Mutating a nanobody against a fungal hydrophobin

The target was a hydrophobin from an unclassified Pseudogymnoascus. Hydrophobins are small fungal proteins that assemble into films at surfaces.

Target sequence: MRTSIILAAVALLTPSLAAYTCPSSLGPLNTPKCCVGYSEIDCTDPSEAPKNFSDFLRLCGEANGKDPNCCLVLPGTNSVADCRPAPVTLD

Starting nanobody (VHH): EVQLVESGGGLVQAGGSLRLSCAASGSTSSYYSSRWYRQAPGKQRELVASINIGGSTYYVDSVKGRFTISRDNAENTLYLQMNSLKPEDTAVYYCWDFFVDGGGRAYWGQGTQVTVSS

This is the structural model for those sequences.
């Protein structure tokens, strides 16, 4: 578990840094992605872990003008099955 | 339902400027992001510029420094200021607005012609 956390956090080497999380109301749609609108076909990972919603907007906007989404990623894969636009939050 | 109407196209000489507008009307709630696309004859429609609710912008390399996207969110009007126009900018320009009301919806304008003569 600790080794996986370290490997998964190679981009997240600051253990005390808060990160954006998709709202629990979206249930399994819990993975931040940058998509064209809400298209599941053109979704990419943000270039780094977003810090908050405003940062999520910036990261996706810089990635060819994409929009922040919360997506279901199929277990054990990088395949995106469903997405919803990340709800706007004040931060 | 949202309707998008582009305006401001026309004929201009190379080196000139145009300002495109895209007015959104109807049930305009939960604005999220906007884009300008263009399509030249015989080519695929291509992204030109984007802006989102956070104010982050993106431009395709061929227009950086010459085009500026902006939005008046109170008036739901998207703009594209086009300076130093070149003949290769000749195309039909389309606006695209994305609104989040439930699952999200994107809307397209009907397009406005921009013609840049040498």

The site spanned a target helix bearing Phe53 and Leu57, the following loop and strand from Asn64 to Pro68, a loop from Val36 to Tyr38, and the stretch from Pro85 to Val88. Numbering ran sequentially along each chain, with no antibody scheme. Every judgment of binding came from a predicted assessment of the interface, so structures and outcomes alike were computed, not measured.

In the first step, glutamate went in place of Ala106, a residue in the binder's CDR3 loop with no steady target contact. The result was a large predicted loss. The nanobody could no longer be placed reliably on the target, which the contacts did not explain.

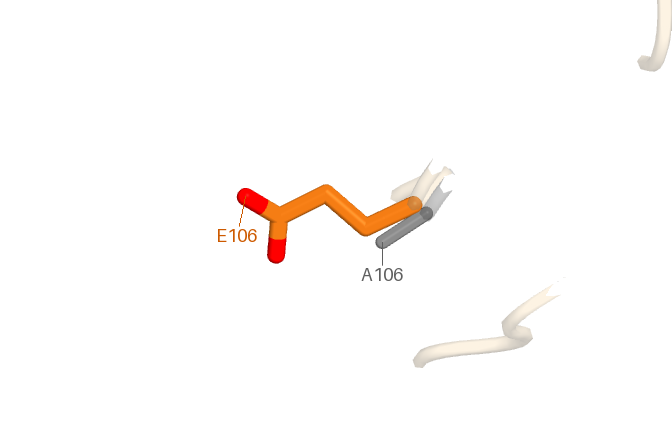
Glutamate (orange) in place of Ala106 (gray), overlaid on the earlier pose, with no target residue (blue in other close-ups) near enough to draw. Only one of the repeated predictions is pictured each time, with dashes for its possible hydrogen bonds; the text follows the consensus of the predictions, so the two can differ.

The next step put isoleucine in place of Ser56, a CDR2 residue that only grazed the target's Leu57 and Arg58. This brought a large predicted gain and became the best design so far. Ile56 rested against Arg58 and Gly61 of the target helix, and the binder's Trp96 gained contact with target Gly37. Glycine leaves a helix surface exposed and arginine has a long nonpolar stem, so a branched hydrocarbon probably covered this patch better than a small hydroxyl could.

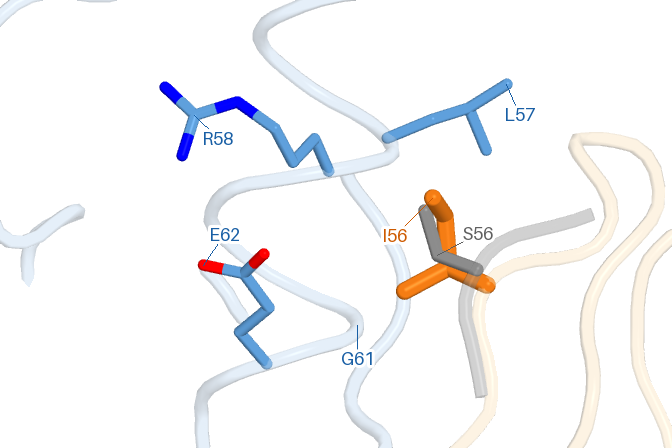
Isoleucine in place of Ser56, beside target Leu57, Arg58, Gly61 and Glu62.

With Ile56 carried forward, the binder received histidine in place of Asn52, phenylalanine in place of Tyr58 and proline in place of Gly104. In CDR2, Asn52 had lain against target Leu57 and hydrogen-bonded to its backbone, while Tyr58 had covered target Asn64 and Gly65 and hydrogen-bonded to Asn64. In CDR3, Gly104 had brushed target Tyr38 and Pro85. The variant was a far poorer predicted binder. It had no dependable pose, and this step alone could not single out a cause.

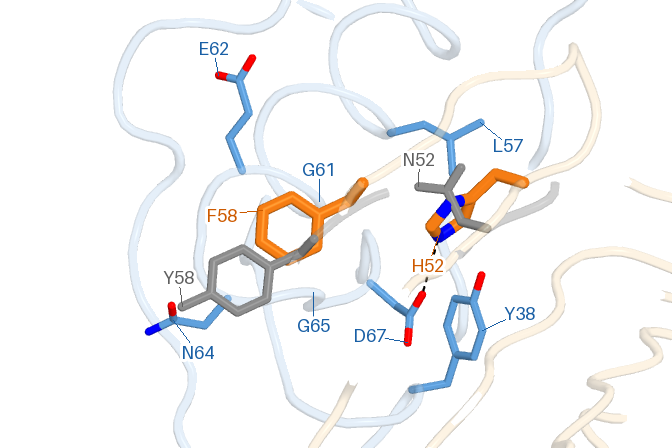
Phenylalanine in place of Tyr58 and histidine in place of Asn52, near target Leu57, Gly61, Asn64 and Gly65.

Histidine in place of Asn52, the partner of target Leu57, was then tried alone. A large predicted loss followed, with no settled pose. This mutation was therefore enough to account for the previous result. The bulkier ring probably could not fit against the helix while keeping the amide's hydrogen bond.

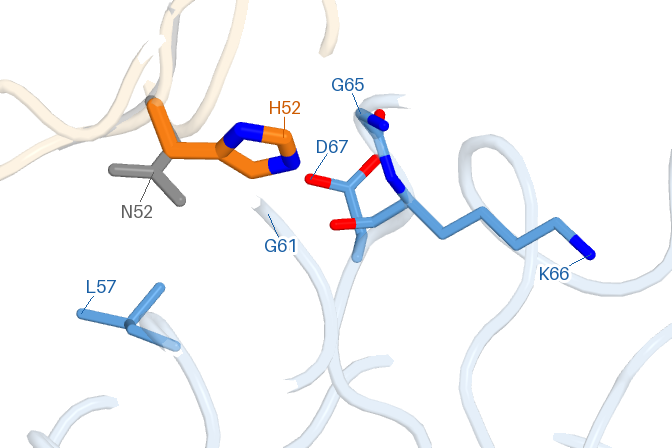
Histidine in place of Asn52, overlaid on the earlier pose near target Leu57, Gly61 and Asp67.

Another step combined histidine in place of Asn52 and phenylalanine in place of Tyr58 with leucine in place of Phe98. The first two positions faced target Leu57, Asn64 and Gly65, while Phe98 in CDR3 had nestled among target Gly37, Tyr38, Asp67 and Pro85. The predicted loss was large, and the placement uncertain. With His52 present, little could be learned about the other mutations.

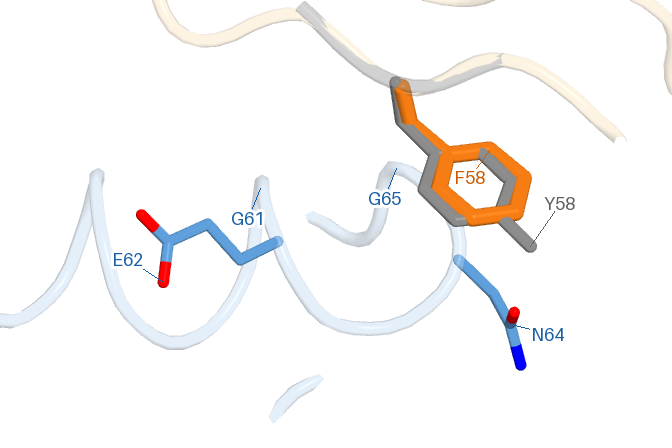
Phenylalanine in place of Tyr58, overlaid on the earlier pose near target Asn64 and Gly65.

Next came lysine in place of Arg35 in CDR1, with leucine in place of Ile53 and phenylalanine in place of Gly54 in CDR2. Arg35 had touched target Val36 and hydrogen-bonded to the backbone of Asn64 and Gly65. Ile53 had met the target's hydrophobic Phe53, Leu57 and Val88, and Gly54 had just reached Leu57. This made a much poorer predicted binder, without a reliable pose. Lysine may have failed to reproduce arginine's spread of hydrogen bonds, though no mutation was isolated.

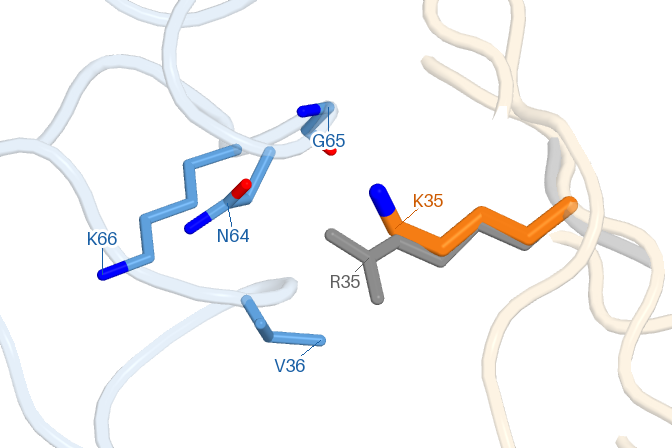
Lysine in place of Arg35, overlaid on the earlier pose near target Val36, Asn64 and Gly65.

The binder then took tyrosine in place of Arg35, glycine in place of Ser50 and leucine in place of Tyr58. Arg35 and Tyr58 had held the target loop at Asn64 and Gly65, and Ser50 in CDR2 had skimmed Gly65. The outcome was a large predicted loss, and no clear pose emerged. Removing several hydrogen bonds to one loop was a plausible cause.

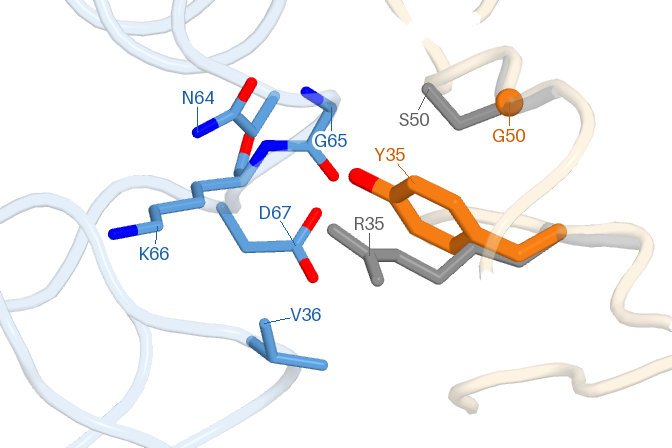
Tyrosine in place of Arg35 and glycine in place of Ser50, overlaid on the earlier pose near target Val36, Asn64 and Gly65.

The following step put proline in place of Ile53, serine in place of Ile56 and proline in place of Gly104. Both isoleucines had leaned on the target helix, while Gly104 had lightly met target Tyr38 and Pro85. The predicted loss was large, with no trustworthy placement. Stripping hydrophobic cover from the helix may have contributed, since the step undid the earlier gain at position 56.

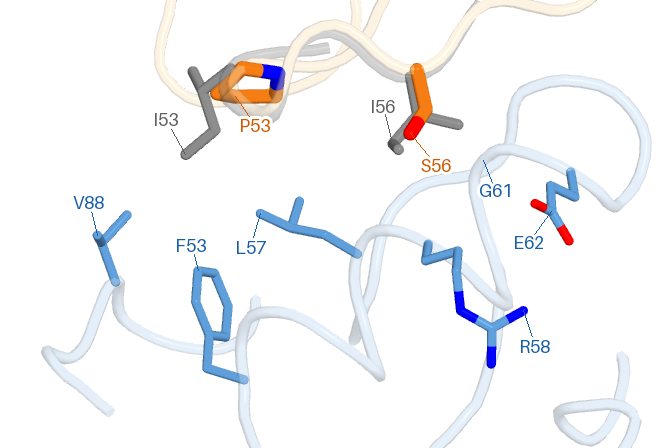
Serine in place of Ile56 and proline in place of Ile53, overlaid on the earlier pose near target Phe53, Leu57, Arg58 and Gly61.

Then came phenylalanine in place of Tyr58, proline in place of Gly104 and glutamate in place of Ala106. Tyr58 had lain over target Asn64 and Gly65, Gly104 had grazed target Tyr38 and Pro85, and Ala106 had lacked a steady partner. The combination was a better predicted binder, and all three mutations passed into the best design so far. Phe58 still covered Asn64 and Gly65, without the hydrogen bond. Pro104 pressed against Tyr38 and Pro85, and Glu106 faintly touched target Val36, Gly37 and Tyr38.

Proline's ring may have added nonpolar contact and stiffened CDR3, but no single mutation could be credited. Each had appeared in a losing variant, Glu106 even on its own, so a mutation's effect evidently could depend on its companions.

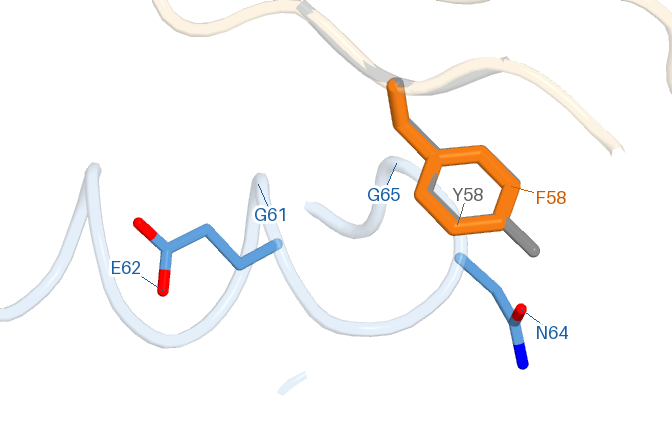
Phenylalanine in place of Tyr58, beside target Gly61, Glu62, Asn64 and Gly65.

That design received phenylalanine in place of Gly54, lysine in place of Trp96 and leucine in place of Pro104. Gly54 had brushed target Leu57, while in CDR3 Trp96 had rested on target Gly37 and Pro104 on target Tyr38 and Pro85. A large predicted loss resulted, leaving the pose unresolved. Losing two rings from the same target loop was one possible reason, and crowding at position 54 another.

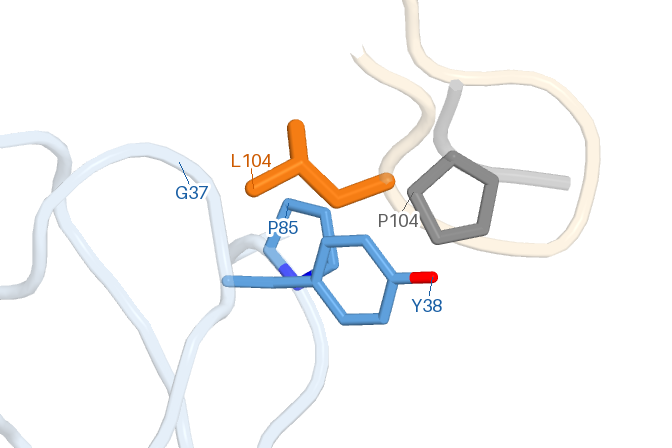
Leucine in place of Pro104, overlaid on the earlier pose near target Gly37, Tyr38 and Pro85.

The next mutations were glycine in place of Tyr32, aspartate in place of Asn52 and glutamate in place of Ile53. Tyr32 in CDR1 had sat against target Asp67, Pro68, Pro85 and Val88, hydrogen-bonding to the backbone of Pro68 and Ala86. Asn52 had bonded to target Leu57, and Ile53 had touched Leu57 and Val88. This was a far poorer predicted binder that could not be placed with confidence. Removing a well-anchored ring and setting two negative charges beside a hydrophobic patch could each have contributed.

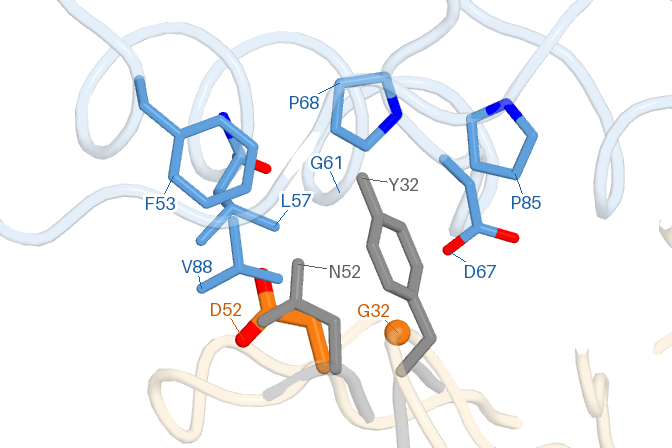
Glycine in place of Tyr32 and aspartate in place of Asn52, overlaid on the earlier pose near target Leu57, Asp67, Pro68 and Pro85.

A single mutation put methionine in place of Phe58, which had covered target Asn64 and Gly65. It caused a large predicted loss, and the pose became uncertain. Since tyrosine and phenylalanine had both served here, a flat ring probably suited the exposed loop backbone better than a flexible chain.

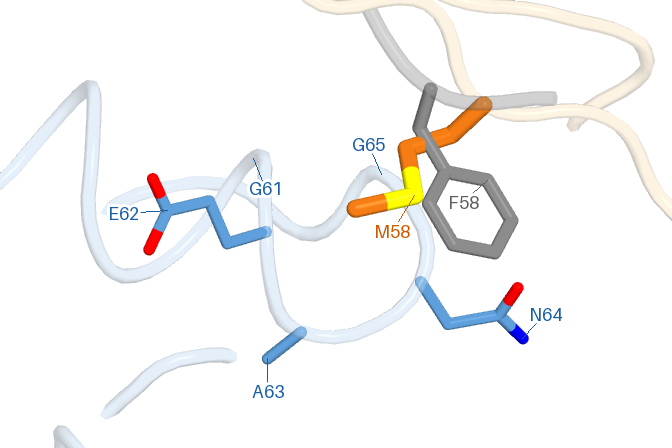
Methionine in place of Phe58, beside the target stretch from Gly61 to Gly65.

Histidine in place of Asn52, which still bonded to the backbone of target Leu57, was then tried in the updated design. Again the predicted loss was large and no firm pose appeared. The mutations adopted elsewhere had apparently not eased the fit at this position.

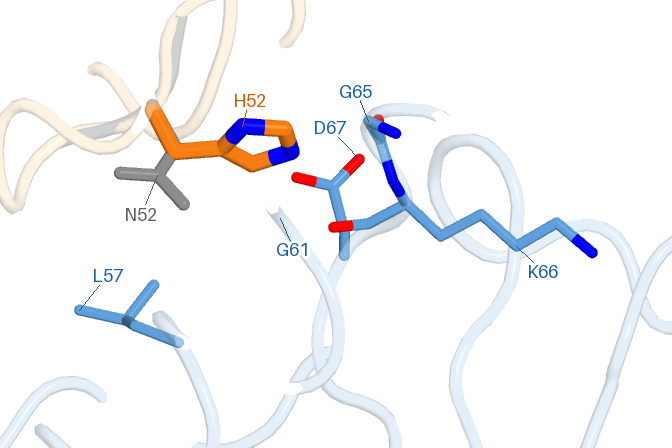
Histidine in place of Asn52, overlaid on the earlier pose near target Leu57, Gly61 and Gly65.

Leucine in place of Phe98 came next, altering the ring among target Gly37, Tyr38, Asp67 and Pro85. The variant was a much poorer predicted binder. It adopted a different pose, with Leu98 against target Leu57. Leucine is also hydrophobic, so the ring's size and flatness had probably helped hold CDR3 in position.

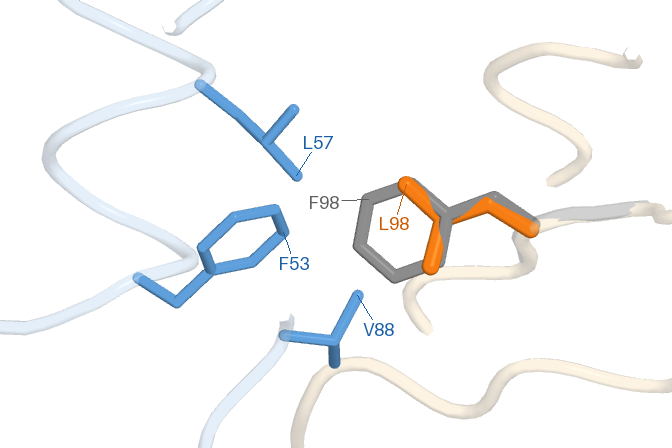
Leucine in place of Phe98, with the old binder overlaid on the new pose, near target Phe53, Leu57 and Val88.

Another step joined lysine in place of Tyr32, lysine in place of Ile53 and leucine in place of Phe98. Both rings had touched target Asp67 and Pro85, and Ile53 had met target Leu57 and Val88. The predicted loss was large, with no credible placement. Leu98 alone had sufficed for such a loss, and the lysines probably suited their largely nonpolar surroundings poorly.

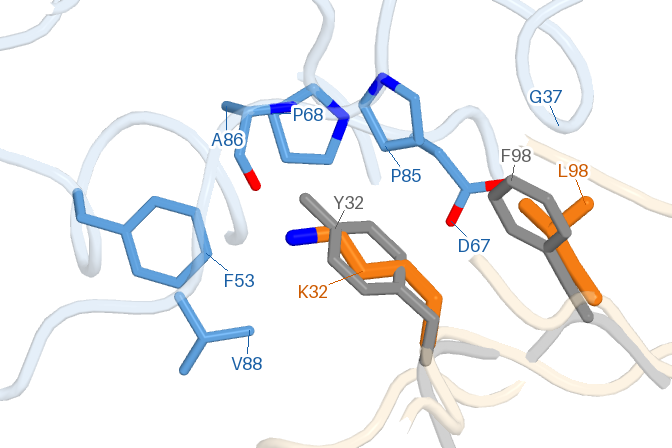
Lysine in place of Tyr32 and leucine in place of Phe98, overlaid on the earlier pose near target Asp67, Pro68, Pro85 and Val88.

Isoleucine was then put in place of Ser33, a CDR1 residue that had hydrogen-bonded to target Asp67. This gave a large predicted loss and no reliable pose. Isoleucine cannot make that side-chain bond, and it probably crowded the charged carboxylate. The same exchange had helped at position 56, where it faced a different kind of surface.

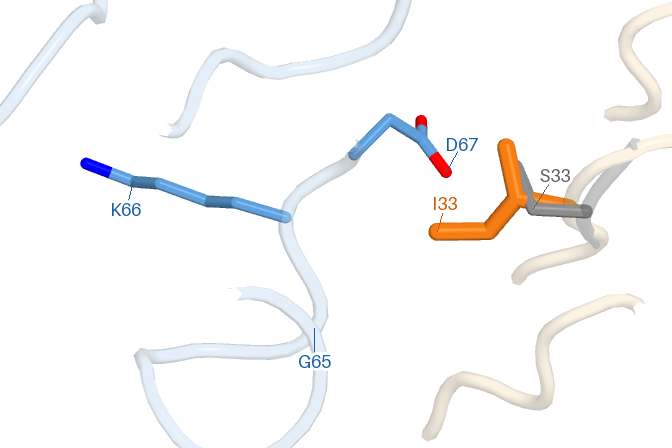
Isoleucine in place of Ser33, overlaid on the earlier pose near target Gly65, Lys66 and Asp67.

The best design overall carried Ile56, Phe58, Pro104 and Glu106. It was a far better predicted binder than the starting nanobody, with a confidently modelled interface.

Final sequence: EVQLVESGGGLVQAGGSLRLSCAASGSTSSYYSSRWYRQAPGKQRELVASINIGGITFYVDSVKGRFTISRDNAENTLYLQMNSLKPEDTAVYYCWDFFVDGGPREYWGQGTQVTVSS

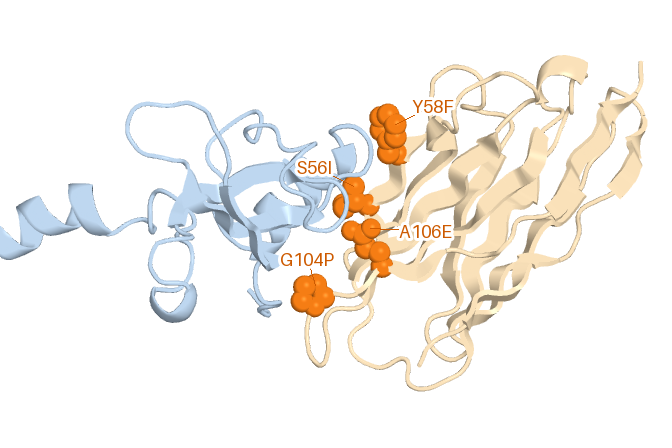
The final complex, with the target pale blue, the binder pale orange and the side chains that differ from the start as orange spheres.

The predictions favored a binder with aromatic rings at positions 58 and 98, over the target's Asn64 and Gly65 and between its Tyr38 and Pro85. They favored a branched hydrophobic side chain at position 56 against the target helix, and small polar ones at positions 33 and 52 for hydrogen bonds to target Asp67 and the Leu57 backbone. The binder's aromatic Tyr32 and Trp96, hydrogen-bonding Arg35 and nonpolar Ile53, Val100 and Pro104 also carried the modelled interface, though none was tested alone. The predictions disfavored isoleucine at 33, histidine at 52 and nonaromatic chains at 58 or 98, and they accepted Glu106 only alongside Phe58 and Pro104. Less directly, they argued against placing charges on the nonpolar contacts at binder positions 32, 53 and 96.